# Mutating an antibody against a Paenibacillus response regulator

The target was a response regulator transcription factor from Paenibacillus, possibly just one domain of it.

Target (residues unprefixed): MANYSTIVYENLYLIESLIEDLEQEILQEVSNGNSNKDIAAKLLMSQRTVEYNLTRIFEKLGVRSRVEAVVEARRLKLINFSDSM

Starting antibody Fv (heavy chain H: and light chain L:, each numbered sequentially): VH: QVQLQQSGPGLVKPSQTLSLTCGISGDSVSSILSRWNWLRQSPSRGLEWLGRTRYSNWWQNDYAVSMKSRITINPDTSRNQFSLQLNSVTPEDTAVYYCARAVRLRPGEDNYSFDVWGRGTLVTVSS VL: QSVLTQPPSASGTPGQRVTISCSGSSSNIGAYGVNWYQQVPGKPPKLLIYYNNQRPSGVSDRFSGSKSGTSASLAISGLQSEDEADYYCEARQAGTRAAVFGGGTKLTVL

Structure prediction before any mutation:
């Protein structure tokens, strides 16, 4: 167990380098439950741009759906997620 | 129309903490579209980005690698402002300090531009 | 030393076209858009060009920008005495999320 914190740190660093700021912004809005249309309006871009970035995000996270993307993003601490219902 | 008002002392002694504040009008420090930055400018190093704070469900701070051990940037939503604290200053920290807003002006591109700047504050570090 | 490389000075006569270069690397200019700022002495920088070649509202169409590979260029046509200023390029640095600047170019209008 001597290098557990080092291993965790290295993994977090690699993951933070993997996604771009715009991708993180979009991913945060997905986790807030916003549709692609809502995200596009909120971030001042086209819906097609949101869809393109989500495809990139899914590829980078190794996931196939928005639900999987939110779960993986939370596990990797790429977003802040509220437990409020 | 967005404006930034800087305040803080212009003279700081070596080893002490430089502390500056930037007030915001026409925008919110917690806007998800805006990033709030500190920069400085000196003859020897030119324009230098120091760090930023931004809000997206949580406050995220990014700092220049050279500054990480000494710098803190704090948002204050109640006063609609953000501050810079730079610890353990030396004469090499003498510079004009700027606060600036960065926004994404080209939709869909990962490019932020400093579209609004404070007037600057000359901070001299001298004994 | 600045991360992006600019000539330290440039000059021209009124009406002339002047260009200012900015050289970086694949991890900044090659990966991200380039911004340009004008700084009149005693004033803060002012955004002049964003995302390579876009002008914010209120900036004259005499100013134009371009990017090719890891280099960018600012052009000023119809040079005027009020264009005498310092000009800075800026881009994001991959990996660190930092903004990195050129060393600035002092433009003199003769």
């Amino acid at each position: 167990m001597a290098n557990y914190s080092t291993i965790v740190y290295e993994n977090l660093y690699l993951i933070e380098s993997l996604i771009e700021d715009l991708e993180q912004e979009i991913l945060q809005e997905v986790s807030n439950g916003n549709s692609n249309k809502d995200i596009a309006a909120k971030l001042l871009m086209s819906q097609r741009t949101v869809e393109y970035n989500l495809t990139r995000i899914f590829e980078k996270l190794g996931v196939r759906s928005r639900v999987e993307a939110v779960v993986e993003a939370r596990r990797l601490k790429l977003i802040n997620f509220s437990d409020s219902m | 129309q967005v404006q930034l008002q800087q305040s803080g002392p212009g003279l700081v002694k070596p080893s002490q903490t430089l502390s500056l504040t930037c007030g915001i009008s026409g925008d919110s420090v917690s806007s998800i579209l805006s990033r709030w930055n500190w920069l400085r400018q000196s003859p020897s190093r030119g324009l230098e980005w120091l760090g930023r704070t931004r809000y997206s469900n949580w406050w995220q701070n990014d700092y220049a690698v050279s500054m990480k051990s000494r710098i803190t940037i704090n948002p204050d939503t109640s006063r609609n402002q953000f501050s810079l604290q730079l610890n353990s200053v030396t004469p090499e920290d003498t510079a004009v300090y700027y606060c600036a807003r960065a926004v994404r002006l080209r939709p869909g591109e990962d490019n932020y531009s400093f579209d609004v700047w404070g007037r600057g504050t000359l901070v001299t570090v001298s004994s | 030393q600045s991360v992006l490389t600019q000539p330290p000075s440039a000059s021209g006569t009124p009406g002339q076209r002047v260009t200012i270069s900015c050289s970086g690397s694949s991890s900044n200019i090659g990966a991200y858009g380039v911004n340009w700022y004008q700084q009149v002495p005693g004033k803060p920088p002012k955004l002049l060009i964003y995302y390579n070649n876009q002008r914010p509202s209120g900036v004259s169409d005499r100013f134009s920008g371009s990017k090719s590979g890891t280099s960018a260029s600012l052009a000023i046509s119809g040079l005027q005495s009020e264009d005498e200023a310092d000009y800075y390029c800026e881009a994001r640095q991959a990996g660190t999320r930092a903004a990195v600047f050129g060393g600035g170019t002092k433009l003199t209008v003769l």

Every structure, gain and loss described here was computed rather than measured.

## H:asparagine 57 to aspartate, H:tryptophan 58 to phenylalanine, L:glycine 95 to leucine

With these mutations in place, predicted binding was far weaker than for the starting sequence, our first parent. In the parent's CDR-H2 loop, H:Asn57 lay against Gln28 and hydrogen-bonded to Asn32, while H:Trp58 rested on Asn80. L:Gly95, in CDR-L3, had no stable partner. The variant could not be placed reliably, so we had no new contacts to inspect.

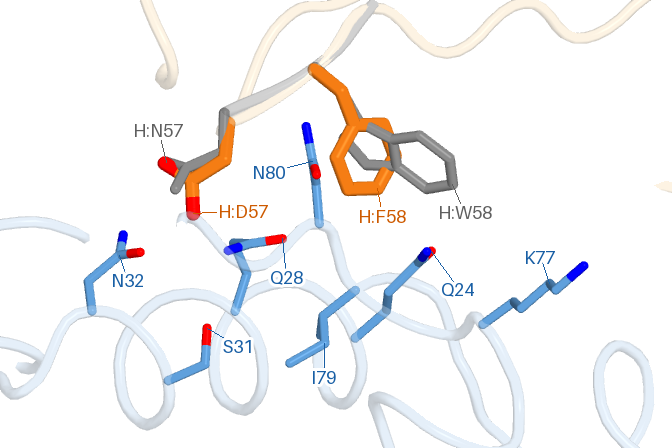
H:Asn57 to aspartate and H:Trp58 to phenylalanine, overlaid on the parent's pose near Gln28, Asn32 and Asn80, with old side chains gray, new ones orange and target residues blue. Throughout, dashed lines are the polar contacts of just the one model drawn; the description keeps to bonds found in a majority of the models.

## H:asparagine 57 to aspartate, H:tryptophan 58 to phenylalanine, H:arginine 106 to methionine

Our model estimated that this combination greatly diminished binding. H:Arg106, in CDR-H3, had no lasting target contact to lose, and again the pose was uncertain. Suspicion fell on the shared CDR-H2 mutations.

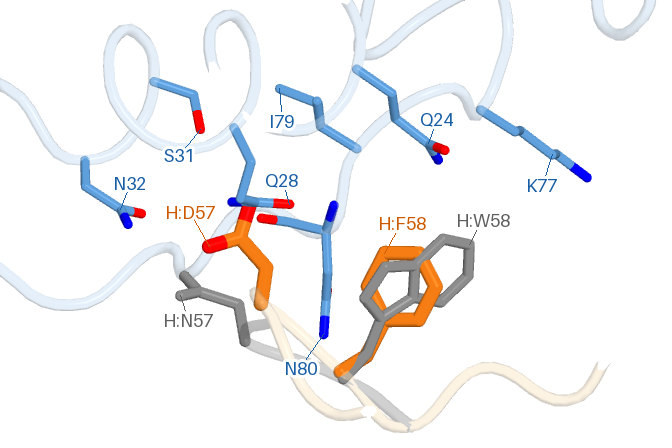
H:Asn57 to aspartate and H:Trp58 to phenylalanine, overlaid on the parent's pose near Gln28, Asn32 and Asn80.

## H:asparagine 57 to aspartate

This variant's predicted affinity decreased relative to the parent sequence. Aspartate keeps asparagine's shape but replaces a hydrogen-bond donor with a negative charge. That alone was harmful, although without a trustworthy pose we could not see why.

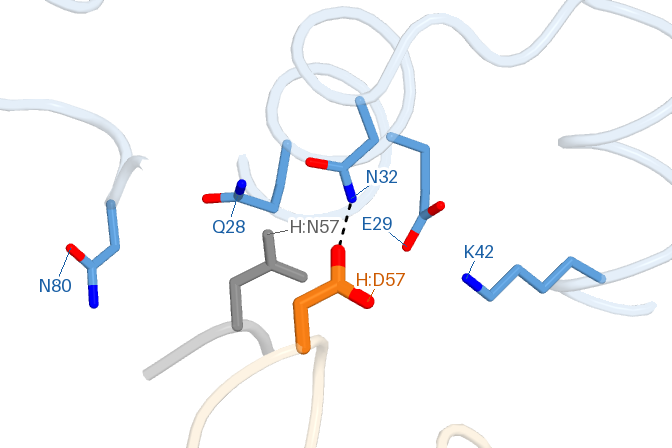
H:Asn57 to aspartate, with Gln28, Glu29 and Asn32.

## H:leucine 33 to glycine, H:asparagine 57 to leucine, H:tyrosine 112 to phenylalanine

One would expect this variant to bind far more weakly than the parent. It removed the CDR-H1 side chain covering Leu43 and Leu44, the amide bonded to Asn32, and the CDR-H3 hydroxyl bonded to Glu25. No dependable pose emerged, and the blame could not be divided.

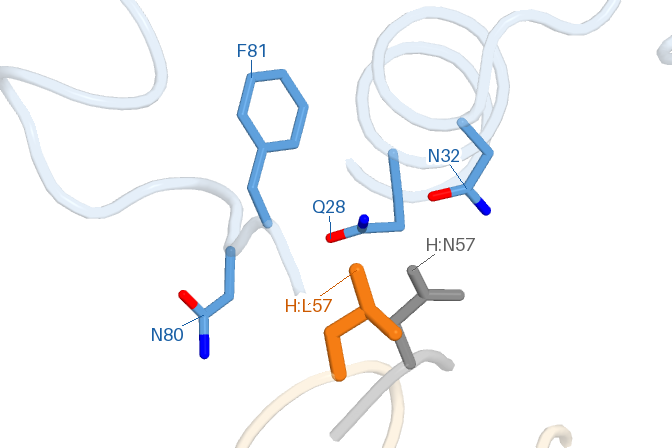
H:Asn57 to leucine, with Gln28, Asn32 and Asn80.

## H:tryptophan 58 to phenylalanine, L:glutamine 54 to asparagine, L:alanine 94 to lysine, L:glycine 95 to leucine

The modeled complex suggested that these mutations tightened binding. H:Phe58 kept the contact with Asn80 using a smaller ring, and position L:54, in CDR-L2, stayed out of contact. Two previously idle CDR-L3 positions now reached the target: L:Lys94 formed a salt bridge with Glu20, and L:Leu95 settled against Ser17. Added charge pairing and packing plausibly helped, though neither was isolated. All four mutations entered the parent sequence.

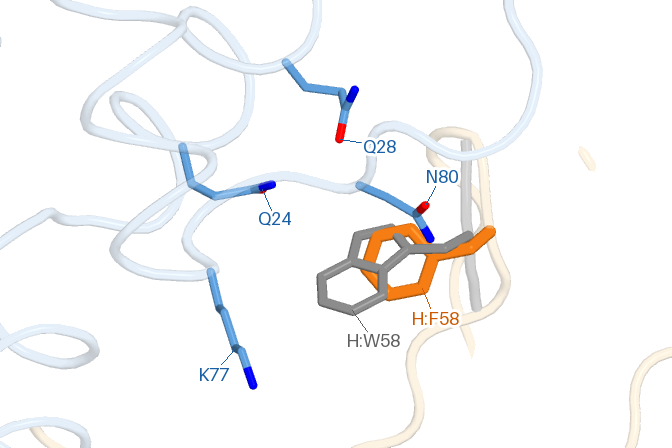
H:Trp58 to phenylalanine, with Gln28, Lys77 and Asn80.

## H:serine 113 to glycine

With this mutation, the complex was predicted to form more readily. Neither residue had a steady target contact, so the effect was presumably indirect, perhaps through glycine letting CDR-H3 relax. H:Asp110 drew away from the similarly charged Asp21, and H:Arg54 gained a salt bridge to it, although H:Tyr112 lost its hydrogen bond to Glu25. The glycine was carried forward.

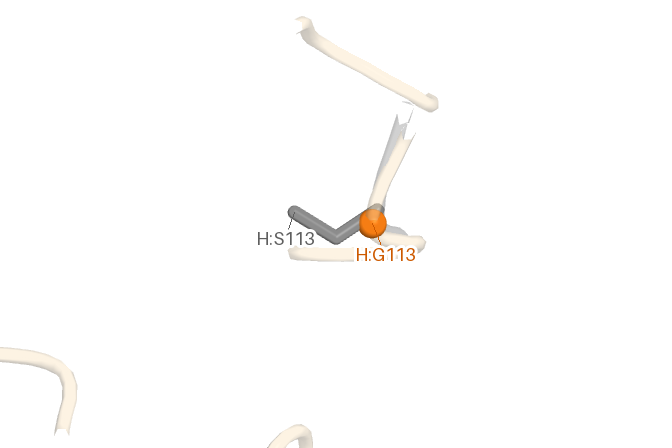
H:Ser113 to glycine, with no target residue near enough to draw.

## H:asparagine 57 to aspartate, in the updated parent

With aspartate in place, computed binding was weaker than for the parent. This time we could see the contacts. H:Asp57 retained the packing on Gln28 and the hydrogen bond to Asn32, but its charge sat near Glu29. Repulsion was therefore the likely cost.

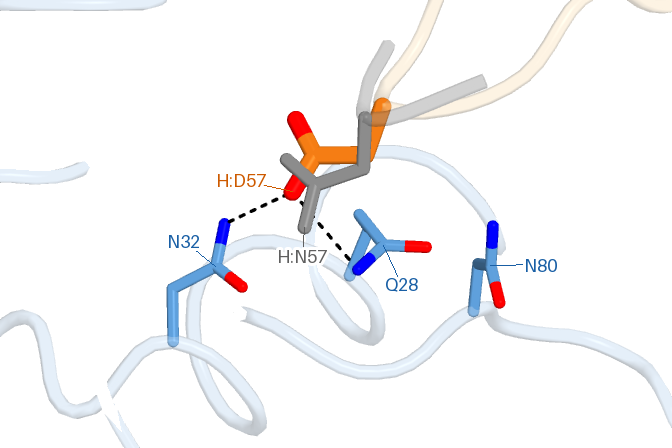
H:Asn57 to aspartate, with Gln28, Asn32 and Asn80.

## L:arginine 92 to aspartate

Our model estimated that this charge reversal diminished binding. L:Arg92, in CDR-L3, had formed a salt bridge with Asp21, whereas the aspartate found no partner. The bridges from H:Arg54 to Asp21 and L:Lys94 to Glu20 also vanished, and H:Asp110 approached Asp21 again. One arginine seemed to support a wider network of charges.

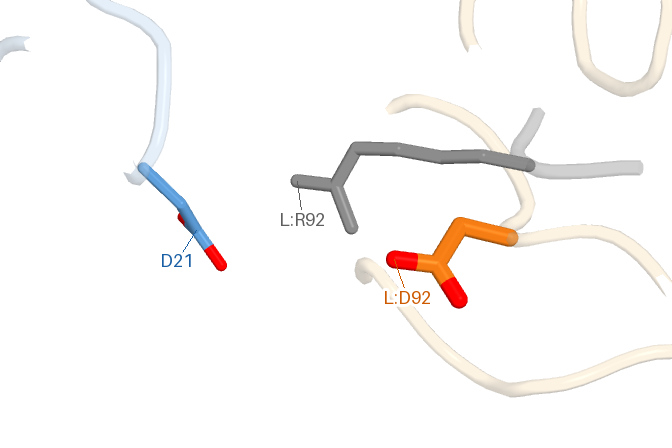
L:Arg92 to aspartate, with Asp21.

## H:isoleucine 32 to valine, H:leucine 33 to arginine, H:arginine 35 to asparagine, H:arginine 54 to leucine

Predicted affinity fell far below the parent's, and the pose was unresolved. H:Arg35 and H:Arg54 had each paired with Asp21 and Glu25, which neutral replacements could not do. The variant also shortened the side chain on Lys42 and put a charge where H:Leu33 had met Leu43 and Leu44. Any of these could have contributed.

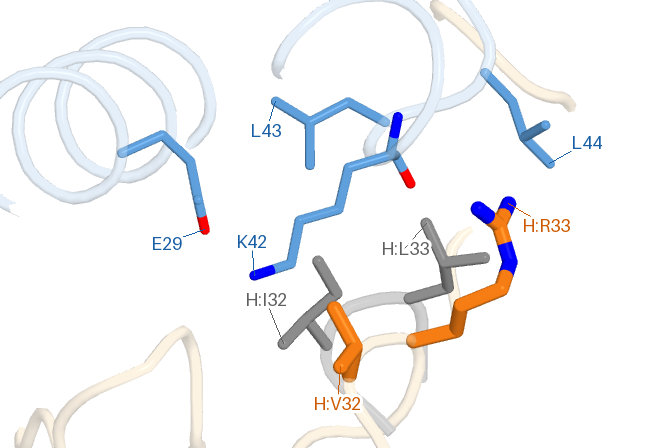
H:Leu33 to arginine and H:Ile32 to valine, with Lys42, Leu43 and Leu44.

## H:arginine 54 to lysine, H:aspartate 110 to glutamate, L:arginine 97 to phenylalanine

One would expect this variant to bind more weakly than the parent. H:Lys54 preserved the bridges to Asp21 and Glu25, but L:Phe97 only grazed Asp21, where arginine had formed a salt bridge. The longer H:Glu110 packed more extensively, yet brought its charge near Asp21 as well as Glu20. Poorer charge matching probably outweighed the extra packing.

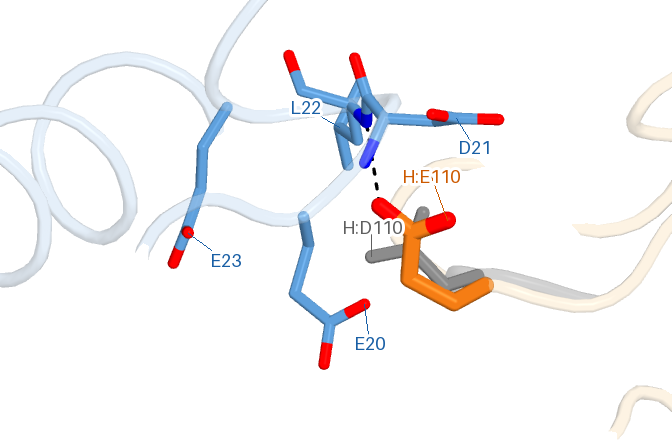
H:Asp110 to glutamate, with Glu20, Asp21 and Leu22.

## H:asparagine 57 to serine, H:glycine 108 to aspartate, L:tyrosine 32 to valine, L:leucine 95 to isoleucine

The modeled complex suggested that this set loosened binding greatly. H:Ser57 kept Asn32 but let go of Gln28, and L:Ile95 still touched Ser17. H:Asp108 gained hydrogen bonds to Thr49 and the Ser46 backbone, while nearby H:Arg104 and H:Pro107 lost their packing on Leu22 and Met45. In CDR-L1, valine gave up tyrosine's packing and hydrogen bond with Glu20. The new contacts apparently could not repay these losses.

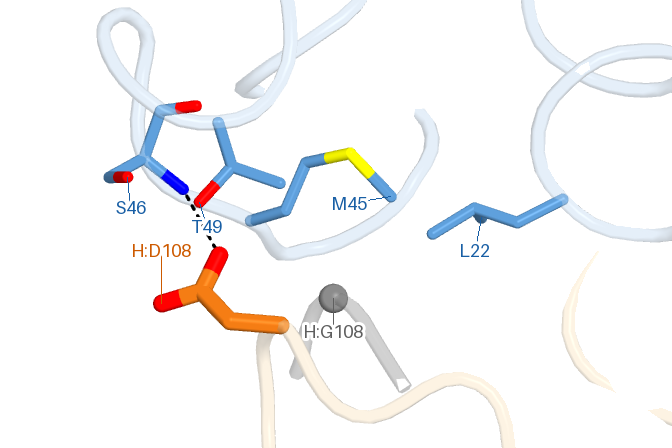
H:Gly108 to aspartate, with Met45, Ser46 and Thr49.

## H:isoleucine 32 to tyrosine, H:arginine 54 to tyrosine, H:asparagine 57 to glutamine

After these mutations, the complex was predicted to form far less readily. Tyrosine could not replace H:Arg54's charge beside Asp21 and Glu25, and larger side chains may have crowded Lys42 and Gln28. With no reliable pose, these remained conjectures.

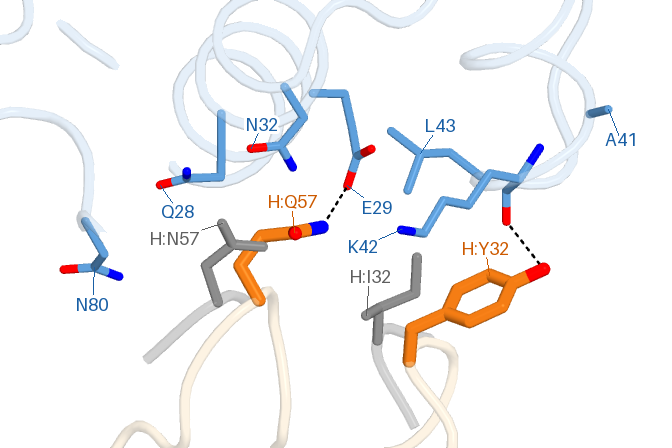
H:Asn57 to glutamine and H:Ile32 to tyrosine, with Gln28, Asn32 and Lys42.

## H:tyrosine 112 to glutamate

With glutamate in place, predicted binding was far weaker than for the parent. The tyrosine had only brushed Asp21, Leu22 and Glu25, but its replacement put a negative charge beside Asp21, and H:Arg35 lost its salt bridge and packing there. A lightly engaged position could thus matter greatly, probably by disturbing its neighbors' charge pairing.

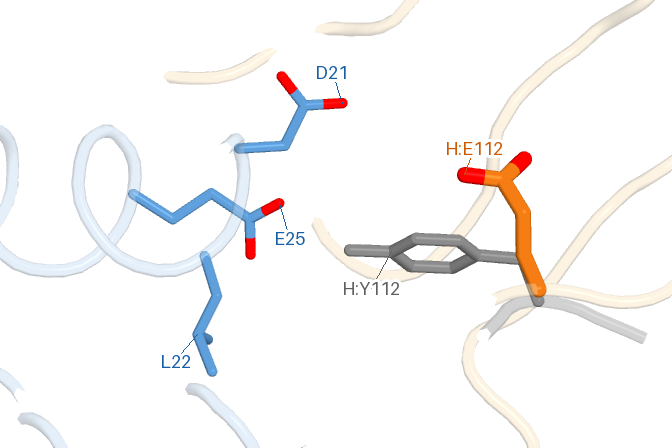
H:Tyr112 to glutamate, with Asp21, Leu22 and Glu25.

## H:leucine 33 to valine, H:asparagine 57 to glycine, H:tyrosine 112 to phenylalanine

Our model estimated that these mutations boosted binding. H:Val33 kept the hydrophobic contact with Leu43 and Leu44, and H:Phe112 remained a neutral ring skimming Asp21. H:Gly57 exchanged the Gln28 and Asn32 contacts for a backbone hydrogen bond to Asn80. Alongside it, H:Ser56 bonded to Gln24 and H:Phe58 reached Leu78, while L:Leu95 left Ser17. Glycine may have let CDR-H2 settle closer, but it was not tested alone. All three mutations were kept.

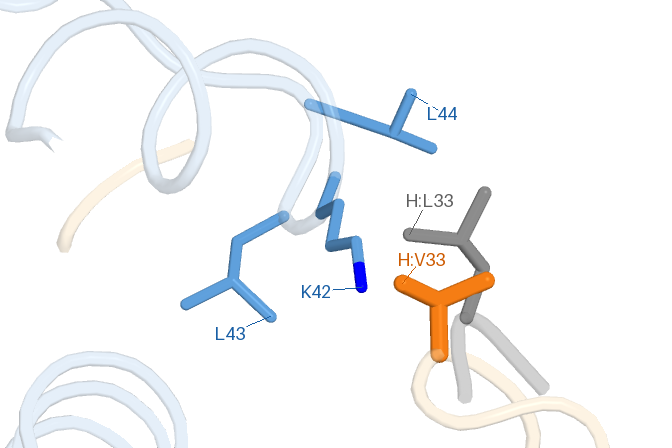
H:Leu33 to valine, with Lys42, Leu43 and Leu44.

## H:serine 56 to tyrosine, H:aspartate 110 to alanine, L:arginine 97 to histidine

This variant's predicted affinity dropped far below the parent's, with no credible pose. Tyrosine added bulk where serine had bonded to Gln24, and mostly neutral histidine was a poor substitute for arginine beside Asp21. Alanine removed a repulsive charge, but also the carboxylate of a residue that had hydrogen-bonded to the Asp21 and Leu22 backbone. The effects could not be separated.

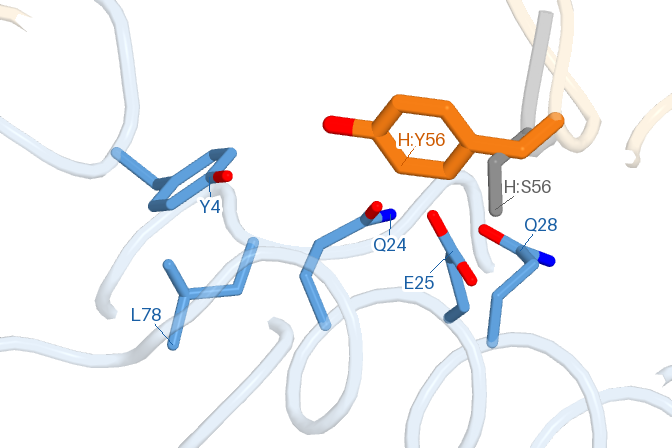
H:Ser56 to tyrosine, overlaid on the parent's pose near Gln24, Glu25 and Gln28.

## What this target wanted

The best design carried H:Val33, H:Gly57, H:Phe58, H:Phe112, H:Gly113, L:Asn54, L:Lys94 and L:Leu95. It was predicted to bind far better than the start, with a confidently modeled interface.

Final sequence: VH: QVQLQQSGPGLVKPSQTLSLTCGISGDSVSSIVSRWNWLRQSPSRGLEWLGRTRYSGFWQNDYAVSMKSRITINPDTSRNQFSLQLNSVTPEDTAVYYCARAVRLRPGEDNFGFDVWGRGTLVTVSS VL: QSVLTQPPSASGTPGQRVTISCSGSSSNIGAYGVNWYQQVPGKPPKLLIYYNNNRPSGVSDRFSGSKSGTSASLAISGLQSEDEADYYCEARQKLTRAAVFGGGTKLTVL

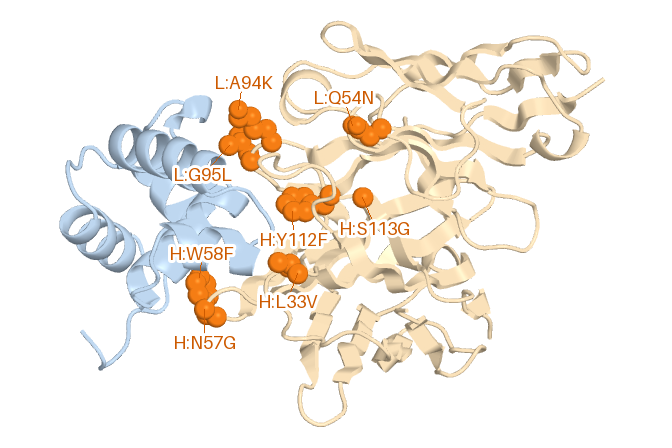
The final complex, with the target pale blue, the binder pale orange and mutated side chains as orange spheres.

Above all, the predictions favored positive charge around the target's acidic patch. H:Arg35, H:Arg54, L:Arg92 and L:Arg97 converged on Asp21, while H:Arg54 and H:Arg104 paired with Glu25. Glu20 was held by L:Tyr32, since the L:Lys94 bridge was absent from the final interface.

Around that center, they favored hydrophobic packing: H:Ile32 and H:Val33 along Lys42 to Leu44, H:Pro107 on Met45, H:Phe58 along Leu78 to Asn80, and L:Leu95 on Tyr9, Ile15 and Leu18. Polar H:Ser56 and H:Gln60 suited Gln24. Glycine helped at H:113 and was part of a favorable combination at H:57.

They disfavored new acidic residues near Asp21 or Glu29, with aspartate at H:57 or L:92 and glutamate at H:112 each costly alone. The existing H:Asp110 was tolerated, perhaps for its backbone hydrogen bonds. Every variant that removed a positive charge facing Asp21 was predicted to bind more weakly.